Designing an antibody Fv against a Legionella cupin domain protein

The target is a cupin domain protein from Legionella: MKISLKHQTTEHSNAPSCKVSEHHLNDPMMDCAIAKISGRYPETRRVVNLQCNELVYVFQGEGKVVVNHMEHKLSAGDAVLIEAGEKYYWEGDMQLFISCRPAWSMEQHQLVD

The starting Fv, with VH and VL each numbered sequentially, is: VH: QVQLQESGPGLVKPSETLSLTCTVSGFSVSDNNLHWVRQAPGKGLEWLGVIWNGVVAVYNTPFTSRLTISVDTSKNQFSLKLSSVTAADTAVYYCAREDSELLIHWGQGTLVTVSS VL: EIVLTQSPDFQSVTPKEKVTITCRASQSVFKGLHWYQQKPDQSPKLLIKHASELQSGIPSRFSGSGSGTDFTLTINSLEAEDAATYYCQQTLRVYYTFGQGTKLEIK

Here is the predicted structure of the unmutated complex.
């Protein structure tokens, strides 16, 4: 069993529009984080995860994800799986539960046009 | 001037590892997305994989268990290793540099024959 | 996996004719479709980027059109030097794929 309590999280800001609270489970195969989207992330262009799949559950709020140029409206209770190699961006005012498999790393997360 | 040149053995025995090197000039292997593409004799182009900024490699699905793409920053080279080869791996192998998703700069290609 | 299917596989052509090659994607690639030319014993060369944008240094007789799943490469007045194999390629995802190729041969 691996556990991370709410006070053990580390907050990161990928951009002003995307603040992430990371749970440190120290497992190479799976991770857990909460992301707060305020506006568009990334602010311009798009992002891709080169190696991991990103499972997302909309915990609170509303917005959209645009994956491979297709817009998908989201609200609390919705889920989306973004596969490795898909190019996407978030837009809205929402909080996301995010779990990546394998565990997310900065090197594999890239900006793209 | 941007240049890429493939090098390595032209003949590889079945079940062994095919190993190729691409020597580049005019850019750094650590700051570019670099691809391998192959072409069997009389056949079409087949994308093998890419290494992003010298760090993260992404492989075409059929090759994920046999293919390794890596860099040698000190020599400004990147390489391909394909394990457990068969006659089906006989091809011309190209290295290429990506410019914003486009494969603009290509090496001249090197023929690798897999034969006993 | 995104499969690109070209048509025809082979075409015998006459100089000065208009030639049309098609590429169909198994799912929408939007404008993430590019065209390459490969002459015998040469490396591929980019012709058309983003479905319709002519690459620098490519003759204006080449043009591309399409979006989504159906794409066309057109050579408006074929020249003998255009005898080559033509490939479409998608870059919607980081896993690139090429079409099987269309070989043009001069009569």
């Amino acid at each position: 069993m691996k556990i991370s309590l709410k006070h053990q999280t580390t907050e990161h800001s990928n951009a002003p529009s995307c603040k992430v609270s990371e749970h440190h489970l120290n497992d190479p195969m799976m991770d857990c984080a909460i992301a707060k989207i305020s506006g568009r992330y990334p602010e311009t262009r798009r992002v891709v995860n080169l190696q991991c799949n990103e499972l997302v559950y909309v915990f609170q709020g509303e917005g959209k994800v645009v994956v491979n140029h297709m817009e998908h409206k989201l609200s609390a209770g919705d889920a989306v799986l973004i596969e490795a190699g898909e190019k996407y961006y978030w837009e809205g005012d929402m909080q996301l539960f995010i779990s990546c498999r394998p565990a997310w790393s900065m090197e594999q997360h890239q900006l793209v046009d | 001037q941007v240049q890429l040149q493939e090098s390595g053995p032209g003949l590889v025995k079945p079940s062994e590892t095919l190993s190729l090197t691409c020597t580049v000039s005019g850019f750094s292997v650590s700051d570019n997305n670099l691809h391998w593409v192959r072409q069997a004799p009389g056949k079409g182009l087949e994308w093998l994989g890419v290494i992003w900024n010298g760090v993260v490699a992404v492989y075409n699905t059929p090759f994920t268990s046999r293919l390794t793409i890596s860099v040698d920053t000190s020599k400004n080279q990147f390489s391909l290793k394909l394990s457990s080869v068969t006659a089906a791996d006989t091809a011309v192998y190209y290295c290429a540099r990506e410019d914003s998703e486009l494969l603009i700069h290509w090496g001249q290609g090197t023929l690798v024959t897999v034969s006993s | 996996e995104i499969v690109l299917t070209q048509s025809p596989d082979f075409q015998s052509v006459t100089p000065k004719e208009k030639v049309t090659i098609t590429c169909r994607a198994s799912q929408s690639v939007f404008k993430g479709l590019h065209w390459y030319q490969q002459k015998p014993d040469q490396s591929p060369k980019l012709l058309i980027k983003h479905a319709s944008e002519l690459q620098s240094g490519i003759p204006s007789r080449f043009s591309g059109s399409g979006s989504g799943t159906d794409f066309t490469l057109t050579i408006n007045s074929l020249e003998a030097e255009d005898a080559a194999t033509y490939y479409c390629q998608q870059t919607l995802r980081v896993y690139y794929t090429f079409g099987q190729g269309t070989k043009l041969e001069i009569k």

All structures and binding outcomes here are computed predictions of the interface, and none has been checked by experiment.

Step 1. Problem: What does VH V56Y, in CDR-H2, do to the starting design, our first reference? Solution: Predicted affinity is lower. A compact, branched side chain gives way to a large aromatic ring with a hydroxyl. Neither version can be placed reliably on the target, so no contacts explain the loss. Valine stays.

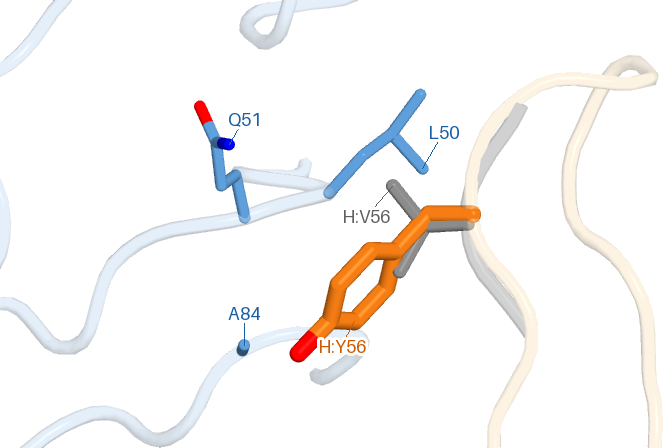
VH V56Y is shown near target L50, Q51 and A84, with the old binder laid onto the new pose, the old side chain gray, the new one orange and target residues blue. Only one of the repeated predictions is pictured each time, with dashes for its possible hydrogen bonds; some don't hold up in repeat predictions, and the text doesn't count them.

Step 2. Problem: How does VL L92T, which puts a smaller, polar residue in CDR-L3, compare with the reference? Solution: It lowers predicted affinity and is dropped. Threonine has less reach and less nonpolar surface than leucine. That could matter, but the binding geometry is uncertain both before and after the substitution.

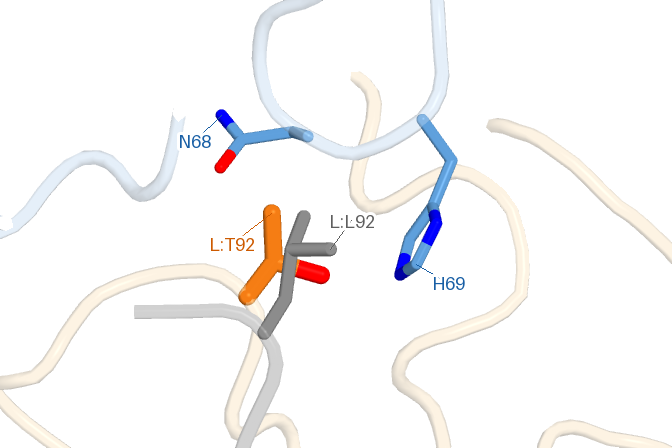
VL L92T is shown with target N68 and H69.

Step 3. Problem: VH W52M exchanges one hydrophobic residue for another in CDR-H2. What follows? Solution: Predicted affinity falls, so tryptophan remains. Methionine is slim and flexible, whereas tryptophan offers a broad, rigid face. Shape may therefore count here, although neither model is dependable enough to identify a lost contact.

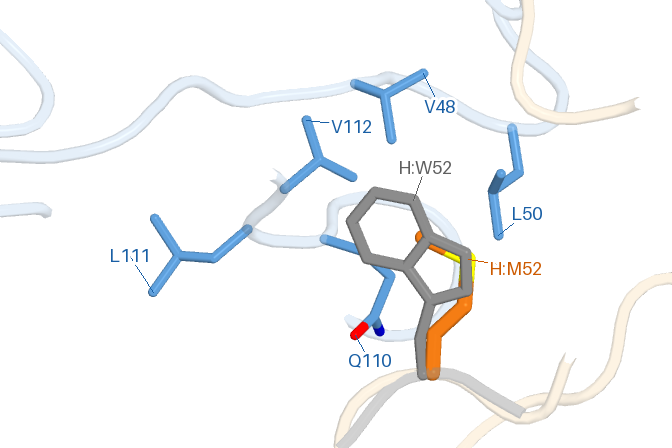
VH W52M appears with target V48, L50, Q110, L111 and V112, the old binder overlaid on the new pose.

Step 4. Problem: Back in CDR-H2, what is the effect of VH V56H? Solution: The variant has lower predicted affinity and is set aside. Histidine is smaller than tyrosine, but it too replaces an aliphatic group with a ring bearing polar atoms. How either version meets the target is unresolved.

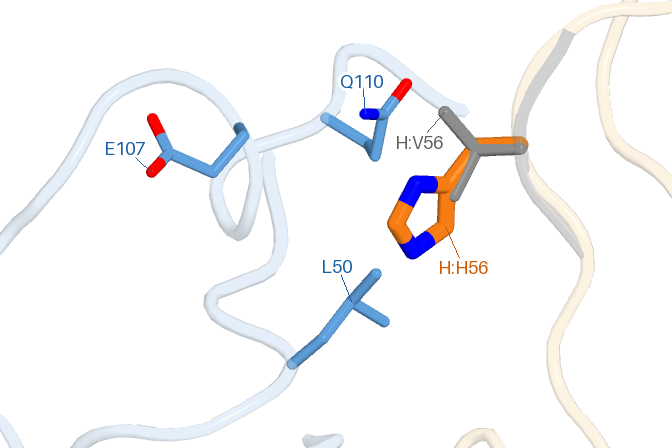
VH V56H appears with target L50, E107 and Q110, the old binder overlaid on the new pose.

Step 5. Problem: What happens with VL Y95N in CDR-L3? Solution: Predicted affinity drops, and the reference keeps tyrosine. Asparagine can still form hydrogen bonds but lacks the aromatic surface. Losing that surface is a possible cause, with no trustworthy complex on either side to confirm it.

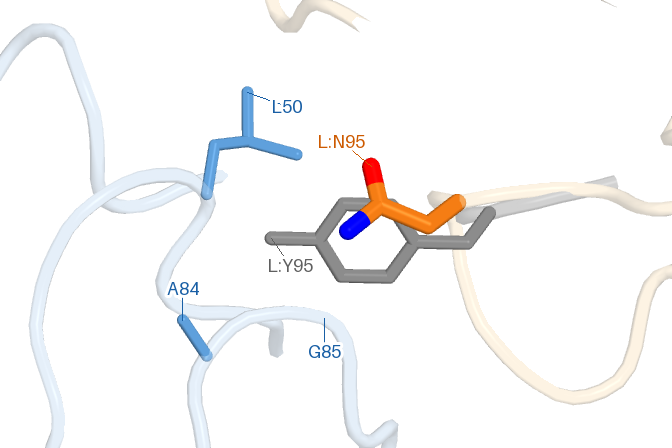
VL Y95N is shown with target L50, A84 and G85.

Step 6. Problem: How does the design respond to VH E101G in CDR-H3? Solution: Its predicted affinity is lower, so glutamate is retained. Glycine removes a negative charge and gives the backbone more freedom. With the Fv's placement uncertain in both cases, these effects cannot be separated.

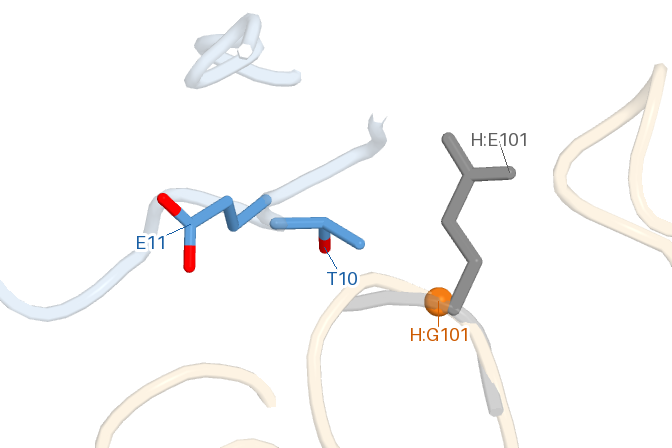
VH E101G is drawn with target T10 and E11, the old binder superimposed on the new pose.

Step 7. Problem: What does a positive charge in CDR-H2, through VH V56K, bring? Solution: It brings lower predicted affinity, and valine again stays. There are no reliable contacts to compare. Still, tyrosine, histidine and lysine are all larger and more polar than valine, which suggests a preference for a compact, nonpolar side chain.

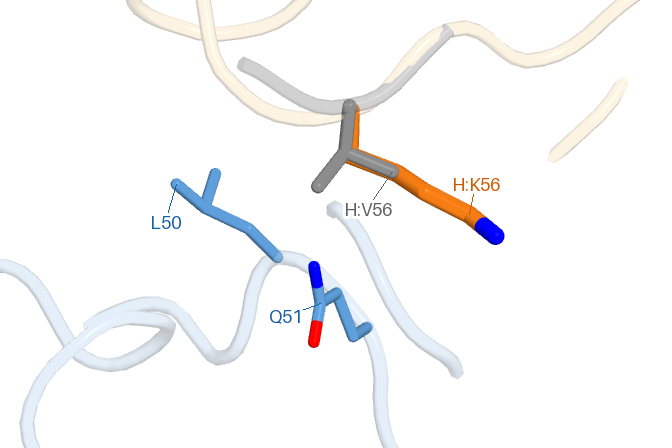
VH V56K is drawn with target L50 and Q51, the old binder superimposed on the new pose.

Step 8. Problem: How does VL Y95R fare in CDR-L3? Solution: Predicted affinity is lower than the reference's, and arginine is not kept. Both a small polar residue and a long charged one now trail tyrosine. The aromatic ring may be what matters, though the models remain too uncertain to show why.

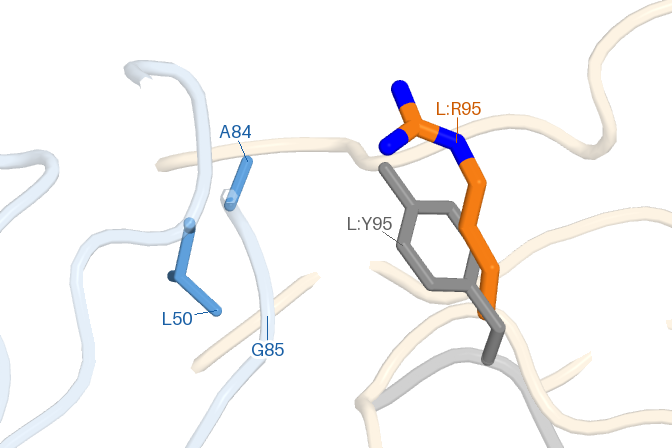
VL Y95R is shown with target L50, A84 and G85.

Step 9. Problem: VH E101D keeps the charge in CDR-H3 on a side chain one methylene shorter. What is the result? Solution: Predicted affinity goes down, so glutamate stays. Together with the glycine result, this hints that reach matters as well as charge. Neither complex is defined well enough to name a partner on the target.

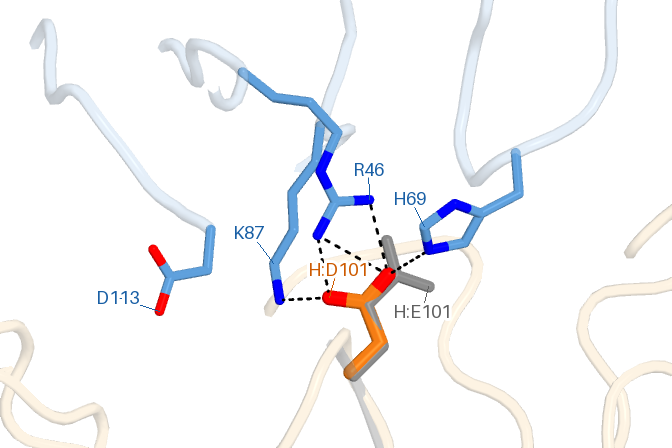
VH E101D appears with target R46, H69, K87 and D113, the old binder overlaid on the new pose.

Step 10. Problem: What comes of an aromatic ring in CDR-L3, introduced by VL L92F? Solution: Lower predicted affinity leaves the starting design as the reference. Leucine does better than both the smaller threonine and the bulkier phenylalanine, so a medium aliphatic residue may fit best. This is inferred from outcomes alone, since the binding geometry is still unsettled.

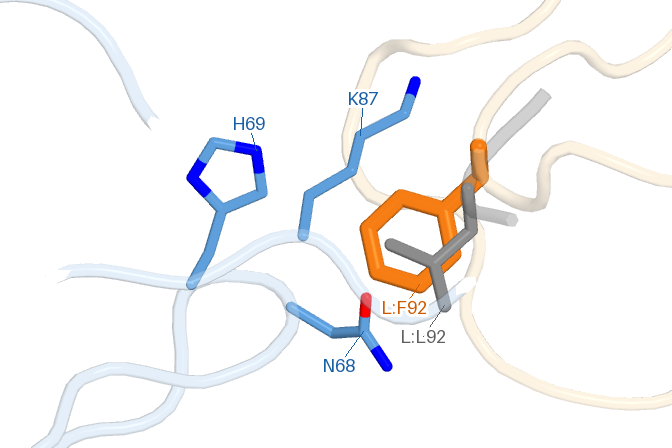
VL L92F is shown with target N68, H69 and K87.

Step 11. Problem: What comes of an acidic side chain in CDR-L1, introduced by VL G32D? Solution: Predicted affinity is much higher, and this variant becomes the reference. With glycine, the Fv has no dependable placement. With aspartate it has one, in which VL D32 forms a hydrogen bond to target H69. A carboxylate is a good acceptor for a histidine ring NH, while glycine has no side chain to offer. The bond plausibly helps anchor the Fv, and a less flexible loop may also contribute.

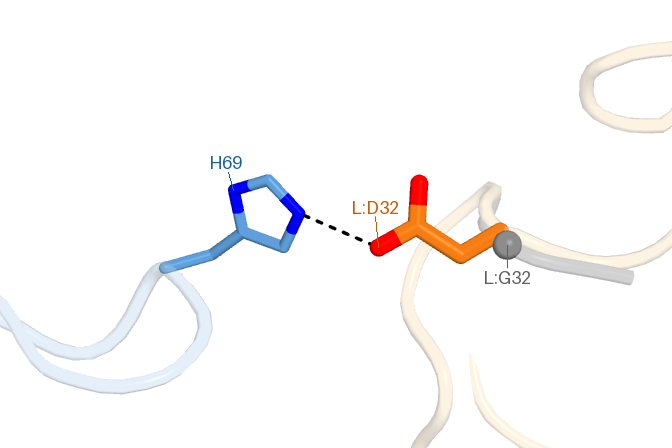
VL G32D is shown with target H69.

Step 12. Problem: With VL D32 in place, how does VL R93T in CDR-L3 compare? Solution: Predicted affinity is higher, and threonine joins the reference. The arginine makes a salt bridge with target E83 and a hydrogen bond to the backbone of target A84. Threonine gives up both and only grazes target N68, G85 and K87, but neighbouring VL V94 gains a contact with target V48. The shorter residue may let the loop settle against this nonpolar surface. A salt bridge carries costs in lost hydration and side-chain freedom, so it need not be a net benefit.

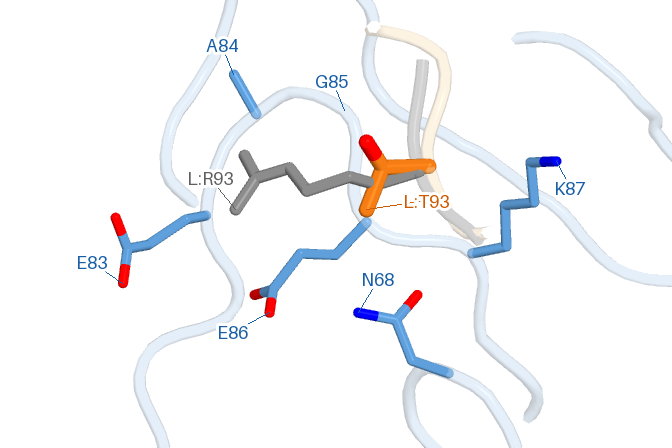
VL R93T is shown with target N68, E83, A84, G85, E86 and K87.

Step 13. Problem: What does VH S100N, a hydroxyl-to-amide change in CDR-H3, do? Solution: Predicted affinity is about the same, so serine remains. Both side chains make only glancing contact with target D113. Asparagine could in principle donate a hydrogen bond to that carboxylate, but none appears in the model.

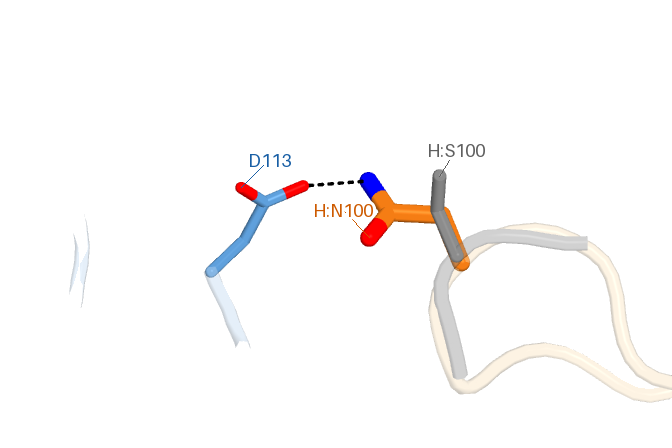
VH S100N is shown with target D113.

Step 14. Problem: VL T91I trades a polar branched residue in CDR-L3 for a larger, nonpolar one. How does it fare? Solution: It raises predicted affinity and is carried forward. Both residues form a hydrogen bond to target K87 through their own backbone, so the contacts do not explain the gain. Isoleucine might support the loop's shape better, but that is conjecture.

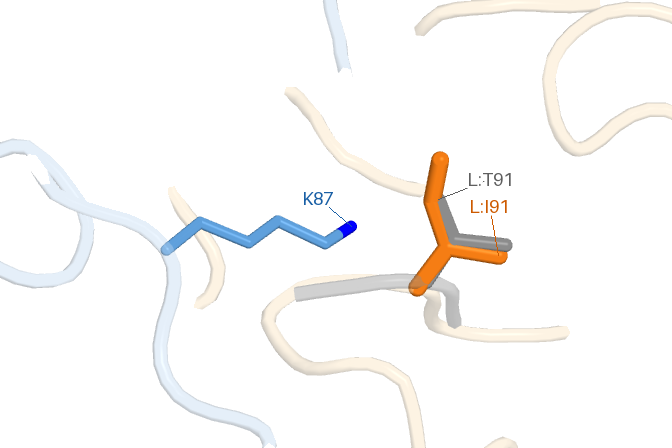
VL T91I is shown with target K87.

Step 15. Problem: What is the effect of the extra carbon that VL V94I adds to CDR-L3? Solution: Predicted affinity is essentially unchanged, and the reference keeps valine. Either residue rests against target V48, L50 and G85, with a hydrogen bond between its own backbone and that of target G85. Valine seems already large enough for this hydrophobic patch.

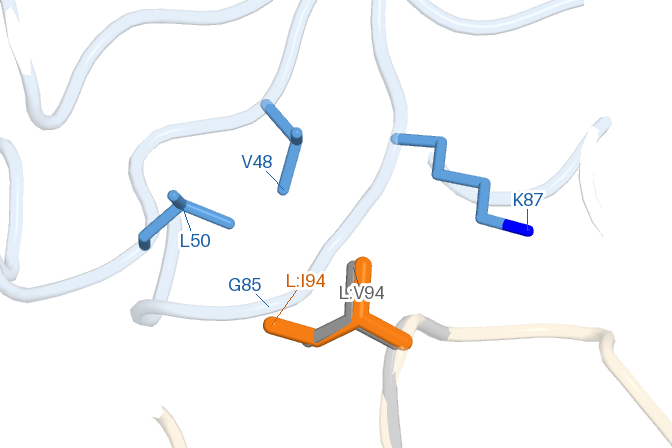
VL V94I is shown with target V48, L50, G85 and K87.

Step 16. Problem: What happens when VH S100A removes the serine hydroxyl in CDR-H3? Solution: Predicted affinity holds roughly level, and the reference is unchanged. Alanine, like serine, merely brushes target D113. Since serine, asparagine and alanine behave alike, this side chain probably contributes little to the interface.

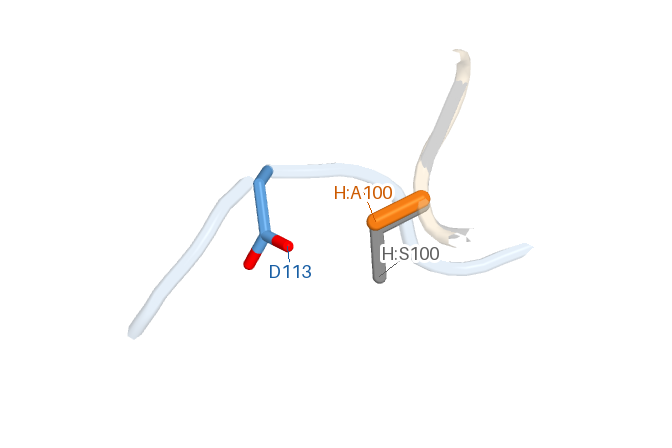
VH S100A is shown with target D113.

Step 17. Problem: How does VL D32S, which puts a small neutral hydrogen-bonding residue in CDR-L1, compare? Solution: Predicted affinity is lower, so aspartate is kept. The hydrogen bond to target H69 gives way to a marginal contact. Serine probably lacks the reach or the charge to engage the histidine, which also fits aspartate's advantage over glycine.

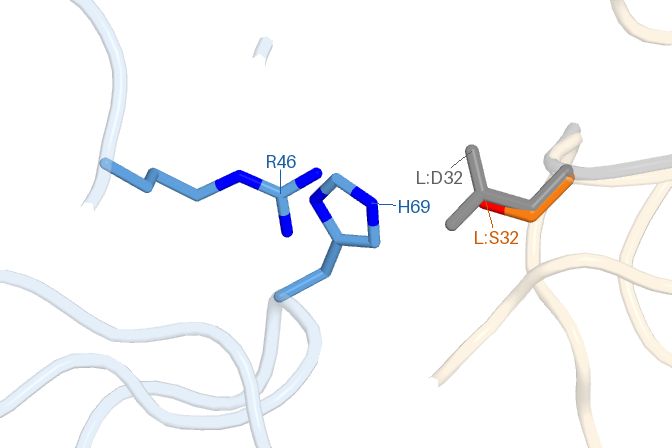
VL D32S is shown with target R46 and H69.

The best design of the series carries VL G32D, T91I and R93T, and its predicted affinity is much higher than that of the start. Its sequence is: VH: QVQLQESGPGLVKPSETLSLTCTVSGFSVSDNNLHWVRQAPGKGLEWLGVIWNGVVAVYNTPFTSRLTISVDTSKNQFSLKLSSVTAADTAVYYCAREDSELLIHWGQGTLVTVSS VL: EIVLTQSPDFQSVTPKEKVTITCRASQSVFKDLHWYQQKPDQSPKLLIKHASELQSGIPSRFSGSGSGTDFTLTINSLEAEDAATYYCQQILTVYYTFGQGTKLEIK

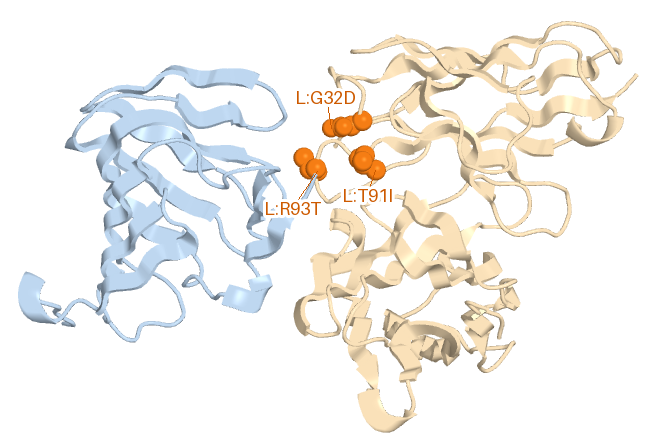
The whole final complex is shown with the target pale blue, the binder pale orange and the side chains that differ from the start as orange spheres.

What does this target want from a binder? The predictions most clearly favor aspartate at VL 32, hydrogen bonded to target H69. Beside it, VL F30 lays an aromatic ring against target H69 and M70, though no substitution tests that position.

In CDR-L3, the predictions favor isoleucine over threonine at VL 91, whose backbone bonds to target K87, and threonine over arginine at VL 93. Valine and isoleucine serve about equally at VL 94, covering target V48 and L50 while the backbone pairs with target G85. In the final model, VL L92 leans on target N68 and VL Y95 lies against target G85, where the absence of a side chain can let a ring come close.

CDR-H2 supplies a further hydrophobic surface. VH W52 spreads over target L50, Q110 and V112, and VH V56 nestles among target L50, Q51, E107 and Q108. The untested VH V55 and V58 meet target E107 and L50, respectively. Target L50 is thus surrounded by nonpolar side chains from both chains. From CDR-H3, VH E101 forms a salt bridge with target K87, while VH 100 tolerates each small residue tried.

The predictions argue against glycine or serine at VL 32. They also disfavor larger, more polar residues at VH 56, loss of the rings at VH 52 and VL 95, threonine or phenylalanine at VL 92, and a shortened or missing acid at VH 101. Those latter comparisons come from designs with uncertain placement, so the final contacts offer only plausible reasons for them. Overall, the predictions favor closely fitting nonpolar side chains around target V48 and L50, together with acidic ones that reach target H69 and K87.